The target is a TerB family tellurite resistance protein from the Bacteroidota/Chlorobiota group.

Target sequence: MKINVIDGSNYFKGLLLLIRKDKEITEEEVALMKRIGRKLGFDPEFCDDAVREILDNQYIVDEPPIFSSKELAYRFIKDGIKLAFSDARLHPFEEQWLKHTAEKNGIDPGIFSDELKKVFDRNFSSSRLEIDDISIEF

Starting minibinder sequence: SKAEFAQLFFFGEFAVPTLENGGTPPKAKVKRVKNSLERYLAEGILIEDDEIEVKKLIAQLKETIAKL

Computed backbone of the complex, before any changes:
């Protein structure tokens, strides 16, 4: 799947905002964010800076990202759920924010619930990310 | 590059709310981001929807710089 530049920036930003919800980013979450950033073509220094900016900047509001298509938003929600389960926990703030983000992008709450169940029912450590099949294109 | 533009847009989007909510974003960095975004816009390589969003962000960054 090919996406525009703004959607790519919002995808990365949205996942950072998600993992900030519990005010602590684990080593596993950082590793996943760097993998995602590398897939999007972002350099390692930018990924490090972005993680620090999200953690340290108390002035940034947790606004849900809005994507240019429902298909991309759906992929974002799938990756968000997987990222939120990366430490074998789903924090209520992360779940609530993901549900709200899905609603803002027109994704049915039933679809969101189904995706949660799929991740819960799978071997968590072996999941492939949606971003692995996504690239930024002008 | 595509990645460079996305990184610039990412940082630019944080500078505006940072100032509005009482922070002090680094003025020199905000100016460099704005100038780089203007360069990308002038090159004419962005799709129409992205051009609209970049123009909005550049206007917001100009206001932010004026307040710093």
């Amino acid at each position: 799947m090919k996406i525009n530049v703004i959607d790519g920036s919002n995808y990365f930003k949205g996942l950072l905002l998600l993992i900030r919800k519990d005010k602590e980013i684990t080593e596993e979450e950082v590793a996943l964010m760097k993998r995602i950033g590398r897939k999007l073509g972002f350099d390692p220094e930018f990924c490090d800076d972005a993680v620090r900016e999200i953690l340290d900047n108390q002035y940034i509001v947790d606004e849900p990202p809005i994507f240019s298509s429902k298909e991309l938003a759906y992929r974002f929600i799938k990756d968000g759920i997987k990222l939120a389960f990366s430490d074998a926990r789903l924090h209520p703030f992360e779940e609530q924010w993901l549900k709200h983000t899905a609603e803002k992008n027109g994704i049915d709450p039933g679809i969101f619930s189904d995706e949660l169940k799929k991740v819960f029912d799978r071997n968590f450590s072996s999941s492939r990310l949606e971003i692995d099949d996504i690239s930024i294109e002008f | 590059s595509k990645a460079e533009f996305a990184q610039l847009f990412f940082f630019g989007e944080f500078a505006v709310p940072t100032l509005e909510n009482g922070g002090t974003p680094p003025k020199a960095k905000v100016k460099r981001v704005k100038n780089s975004l203007e360069r990308y816009l002038a090159e004419g390589i962005l799709i129409e929807d992205d051009e609209i969003e970049v123009k909005k962000l550049i206007a917001q960054l100009k206001e932010t710089i004026a307040k710093l």

All structures and effects described here are computed predictions, not measurements, and real binding may differ.

The first mutant combines Q7F, F9S and P17W in the binder's first helix. In the starting template, Q7 lies against target F42 and F46 and hydrogen bonds to D43, F9 rests on target I6, and P17 grazes target Y59. Together these substitutions tend to worsen predicted binding. The mutant cannot be placed reliably on the target, so its contacts offer no explanation, and the template is kept.

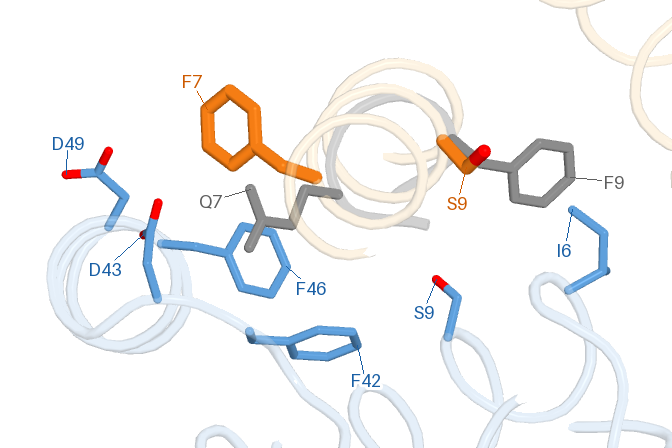
Q7F and F9S near target I6, S9, F42, D43 and F46, with old side chains in gray, new ones in orange and target residues in blue. Dashes in these pictures mark polar contacts in a single prediction; a bond that most other predictions lack is treated as absent in the text.

The next mutant alters the same three residues, which face target F42, D43, F46, I6 and Y59, with Q7E, F9Y and P17D. The short version: much better predicted binding, and this mutant becomes the template. E7 keeps the packing on both target phenylalanines and the hydrogen bond to the D43 backbone. Y9 reaches target S9 as well as I6, while D17 sits loosely beside target K13 and the loop from Y59 to V61. The added polar groups may suit these surroundings, but no single substitution can take the credit.

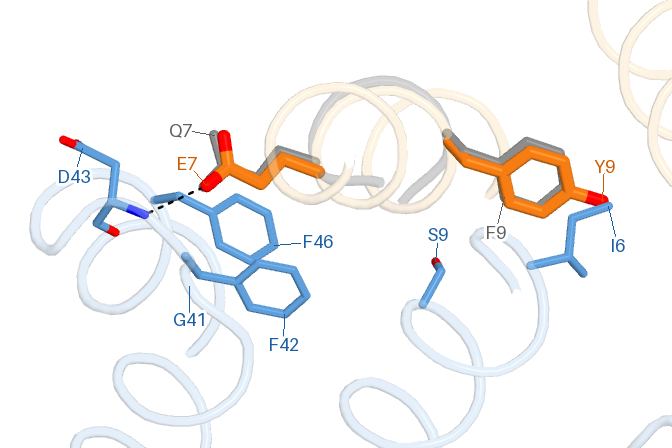
Q7E and F9Y beside target I6, S9, F42, D43 and F46.

Y9E puts an acid in place of the ring that covers target I6 and S9. The expected effect on affinity is detrimental. E9 still touches I6 and hydrogen bonds to S9, but binder A6 and F10 lose their backbone hydrogen bonds to that serine, and binder E13 loses its salt bridge to target K13. A ring probably covers the hydrophobic isoleucine better and helps seat the helix, so Y9 stays.

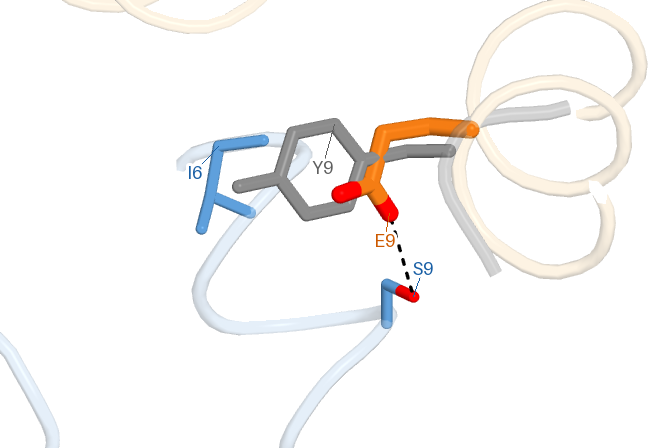
Y9E with target I6 and S9.

A6H, F14M and D50Q are made together. Binder A6 sits against target F42 and bonds through its backbone to S9; F14 contacts target K13, E53, I54 and I60; and D50, in the third helix, meets target N4 and I6. Once these substitutions are introduced, the design is predicted to bind more weakly. H6 reaches further, to target V5, G8, L40 and I136, but binder A3 loses target G41 and F42. M14 gives up target E53, and Q50 shifts to target E137 and F138. Histidine may crowd a close approach, although its effect cannot be separated from the others.

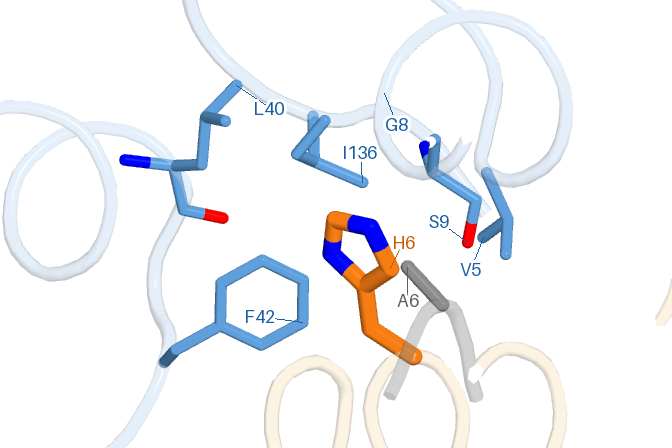
A6H among target V5, G8, S9, L40, F42 and I136.

E13F replaces the first-helix glutamate that forms a salt bridge with target K13. This substitution tends to worsen modelled binding. F13 only brushes the lysine, so the mutant trades a charge pair for a hydrophobic ring with little to bury itself against, probably a poor match for this polar spot.

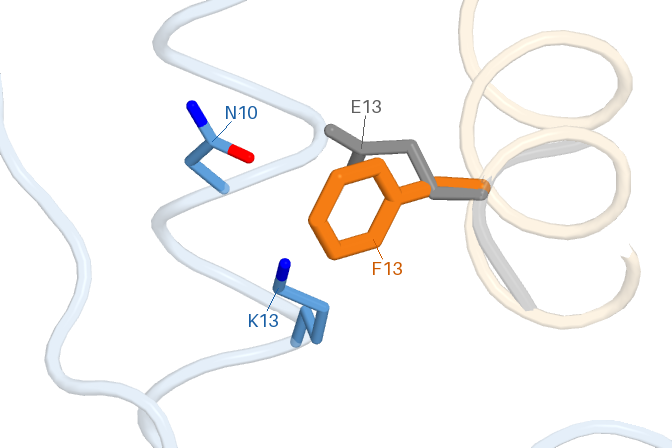
E13F next to target N10 and K13.

E7L removes the carboxylate from a residue that lies across target F42 and F46 and hydrogen bonds to the D43 backbone. In short, predicted binding is far worse. L7 retains both aromatic neighbours but cannot make the hydrogen bond, and binder F10 loses contact with target F46. Hydrophobic packing alone seems insufficient here: the target's loop backbone apparently needs a polar partner, which both glutamate and the original glutamine supply.

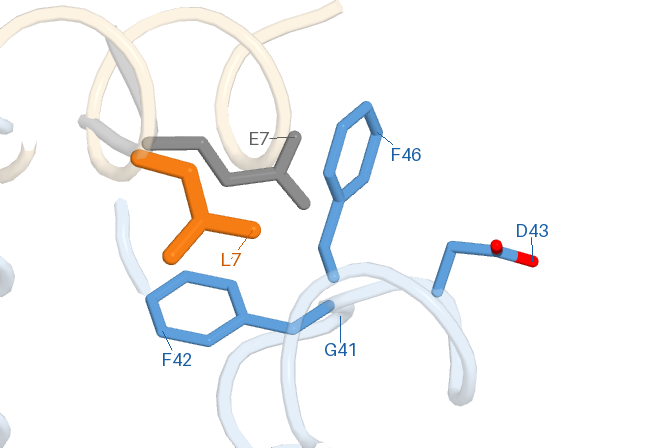
E7L against target G41, F42, D43 and F46.

E13Q swaps the binder's partner for target K13 for a neutral amide of similar size. Little or no effect on affinity is expected. Q13 loses the salt bridge and makes only glancing contact with target S9, N10 and K13. The charge pair therefore looks dispensable, and the cost of E13F more likely came from its bulk or lack of polarity. The template keeps E13.

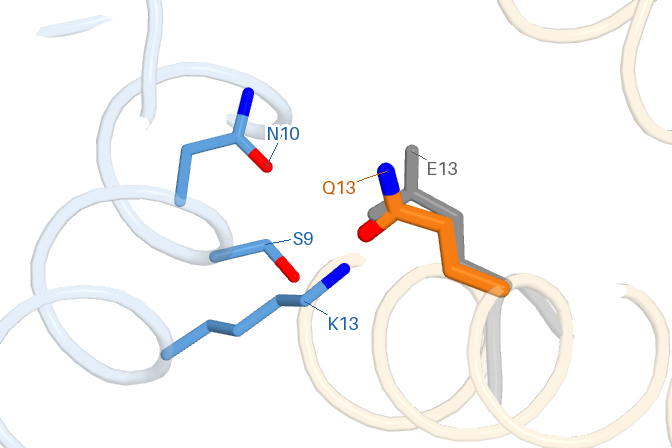
E13Q with target S9, N10 and K13.

F5V shrinks a residue early in the first helix that touches target V5 and the terminal F138. With valine in place, the design becomes a much tighter binder in the prediction, and it is the new template. Binder V5 still meets target V5, but it no longer touches F138, and neither do binder I45 and L46. Meanwhile binder K2, A6 and F11 gain packing on target V5, S9 and A50, respectively. The smaller side chain plausibly lets the helix settle better along its length.

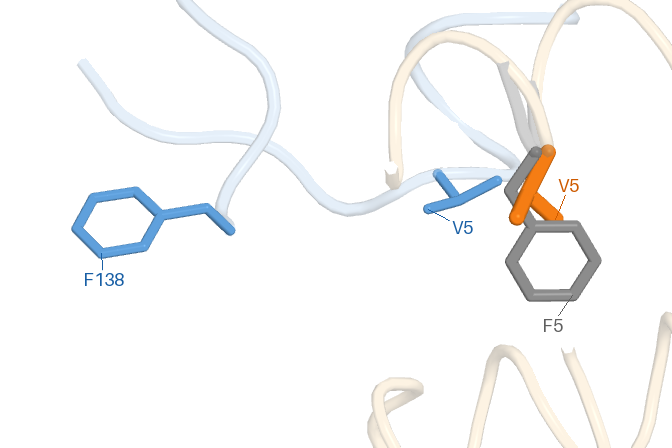
F5V beside target V5 and F138.

F10I alters the middle of the same helix, where the ring contacts target F12, K13, L16, F46 and A50. This substitution tends to improve computed binding and is carried forward. I10 covers a smaller patch, made of target S9, F12 and F46. Further along, binder D17 now nestles against target I60 and V61 and hydrogen bonds to the V61 backbone. A compact hydrophobe may fit between the target helices more easily, allowing closer contact elsewhere.

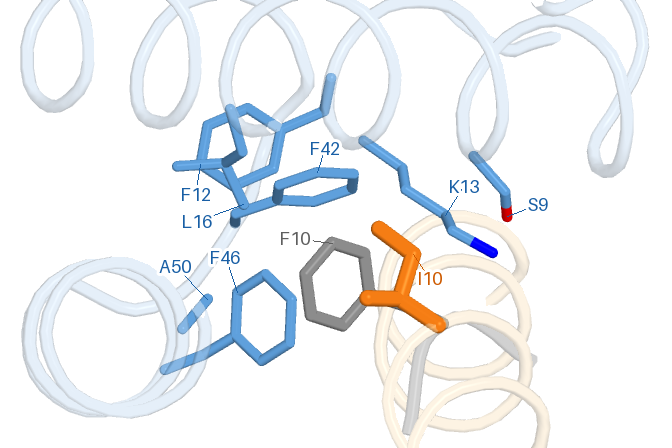
F10I among target S9, F12, K13, L16, F46 and A50.

I47V trims a binder loop residue that rests on target F138 in the current template. The short version: no change in binding is predicted. V47 keeps that contact, suggesting that the extra methyl group of isoleucine contributes little. The template retains I47.

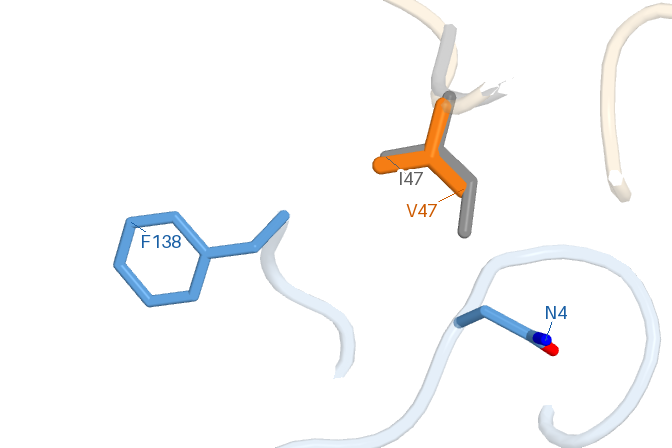
I47V near target N4 and F138.

F14I places a branched aliphatic side chain where the binder's ring spans target K13, E53, I54 and I60. The predicted effect on affinity is unfavorable. I14 holds the two isoleucines but no longer reaches K13 or E53, and binder D17 slips off target I60. New contacts from binder F11 and K29 to target E53 do not make up the difference. This site seems to need the breadth of a ring, consistent with the earlier mutant containing F14M.

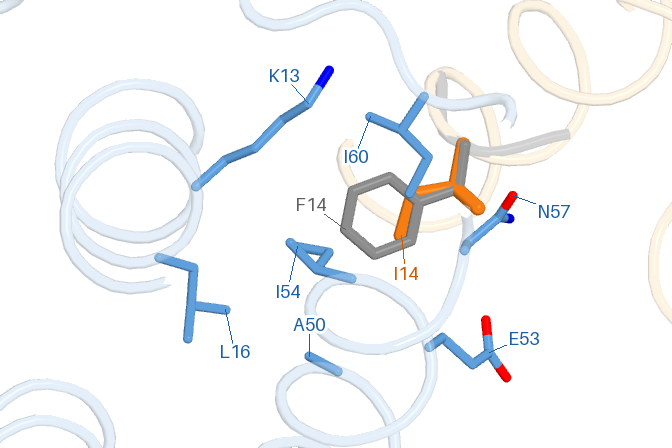
F14I surrounded by target K13, E53, I54 and I60.

Next come A3V, Y9Q and D17A. Binder A3 touches target G41 and F42, Y9 covers target I6 and S9, and D17 pairs with target K13 while holding I60 and V61. Once all three are introduced, the design is expected to be a weaker binder. V3 and Q9 keep the same partners, whereas A17 loses the salt bridge, the backbone hydrogen bond and most of the packing. Removing the aspartate is thus a plausible cause, though it is not tested alone.

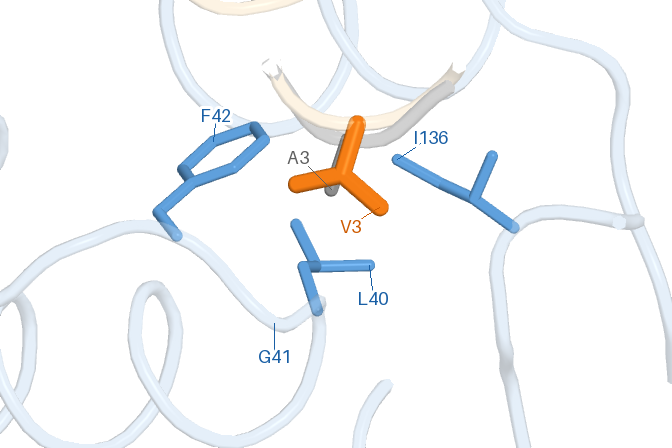
A3V with target L40, G41, F42 and I136.

G22K adds a long, charged side chain at a binder loop position that just skims target Y59. This substitution tends to leave predicted binding alone. K22 makes the same marginal contact, probably because it lies at the rim of the interface and faces mostly solvent. It is not adopted.

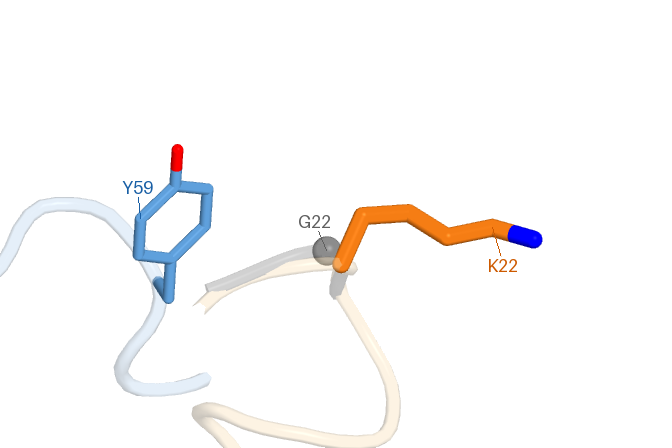
G22K next to target Y59.

I47L changes the branching of the binder loop residue lying on target F138. In brief, modelled binding is about the same. L47 leaves F138 and only grazes target N4 and E137, which suggests that this loop's contact with the target's tail matters little. The template again stays as it is.

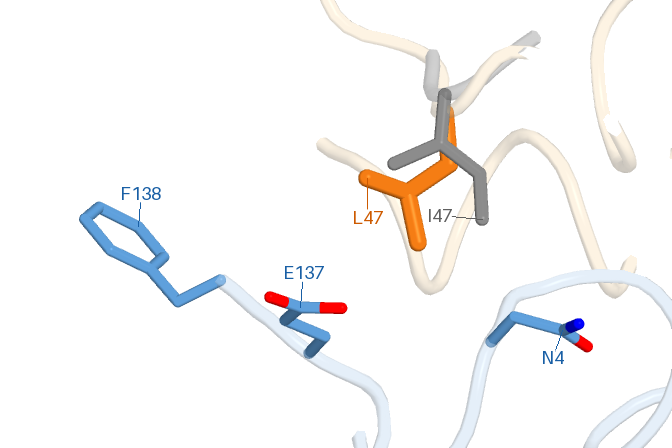
I47L near target N4, E137 and F138.

Another mutant joins A3Y, E13Q and T18N. In the template, A3 lies against target G41 and F42, E13 pairs with target K13, and T18 hydrogen bonds to target N57 while touching Y59. No net effect on affinity is expected. Y3 trades F42 for target I136 and F138, N18 keeps only Y59, and the salt bridges from binder positions 13 and 17 both disappear. New packing may offset the lost polar contacts, or each change may be minor. None is carried forward.

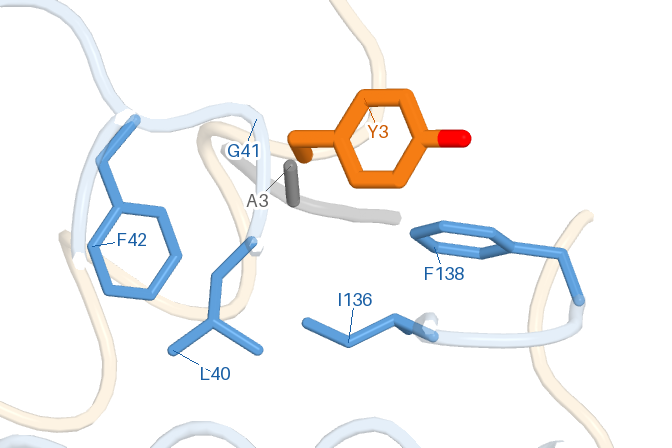
A3Y among target G41, F42, I136 and F138.

I10W puts the largest side chain where isoleucine meets target S9, F12 and F46. Once tryptophan is introduced, the design is predicted to be a far weaker binder. W10 spreads over target K13, L16, F46, A50 and E53 but leaves S9 and F12, and binder D17 loses both its salt bridge and its packing on target I60. As with phenylalanine here, bulk probably keeps the helix from seating well, however many residues the ring itself touches.

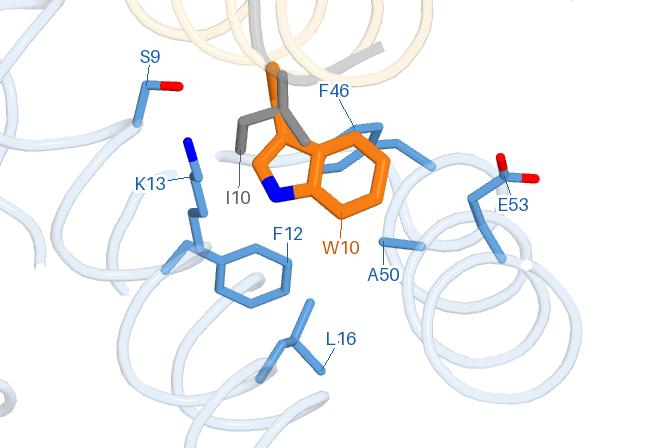
I10W with target S9, F12, K13, L16, F46, A50 and E53.

The best design overall carries F5V, Q7E, F9Y, F10I and P17D. Its interface is modelled with confidence, and it is predicted to bind far better than the starting design.

Final sequence: SKAEVAELYIFGEFAVDTLENGGTPPKAKVKRVKNSLERYLAEGILIEDDEIEVKKLIAQLKETIAKL

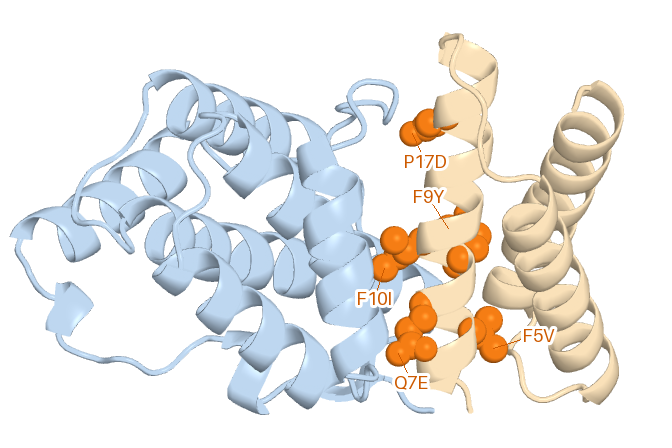
The whole final complex, with the target in pale blue, the binder in pale orange and side chains that differ from the start as orange spheres.

For this target, the predictions favor one closely seated helix with side chains sized to each site. Binder positions 5 and 10 do best with compact hydrophobes: valine against target V5, and isoleucine against target F12 and F46. Rings are preferred at position 9, over target I6 and S9, and at position 14, across target K13, E53, I54 and I60. Polar side chains hold the backbone of two target loops, with binder E7 reaching D43 and, on less direct evidence of benefit, binder D17 reaching V61. Position 6 is probably best left small, and position 13 accepts either glutamate or glutamine.

The predictions argue against large rings at binder positions 5, 10 and 13, a purely hydrophobic residue at 7, an acid at 9 and loss of the ring at 14. Binder loop positions 22 and 47 tolerate the substitutions tried, and contact with target F138 appears less valuable than a good fit along the main helix.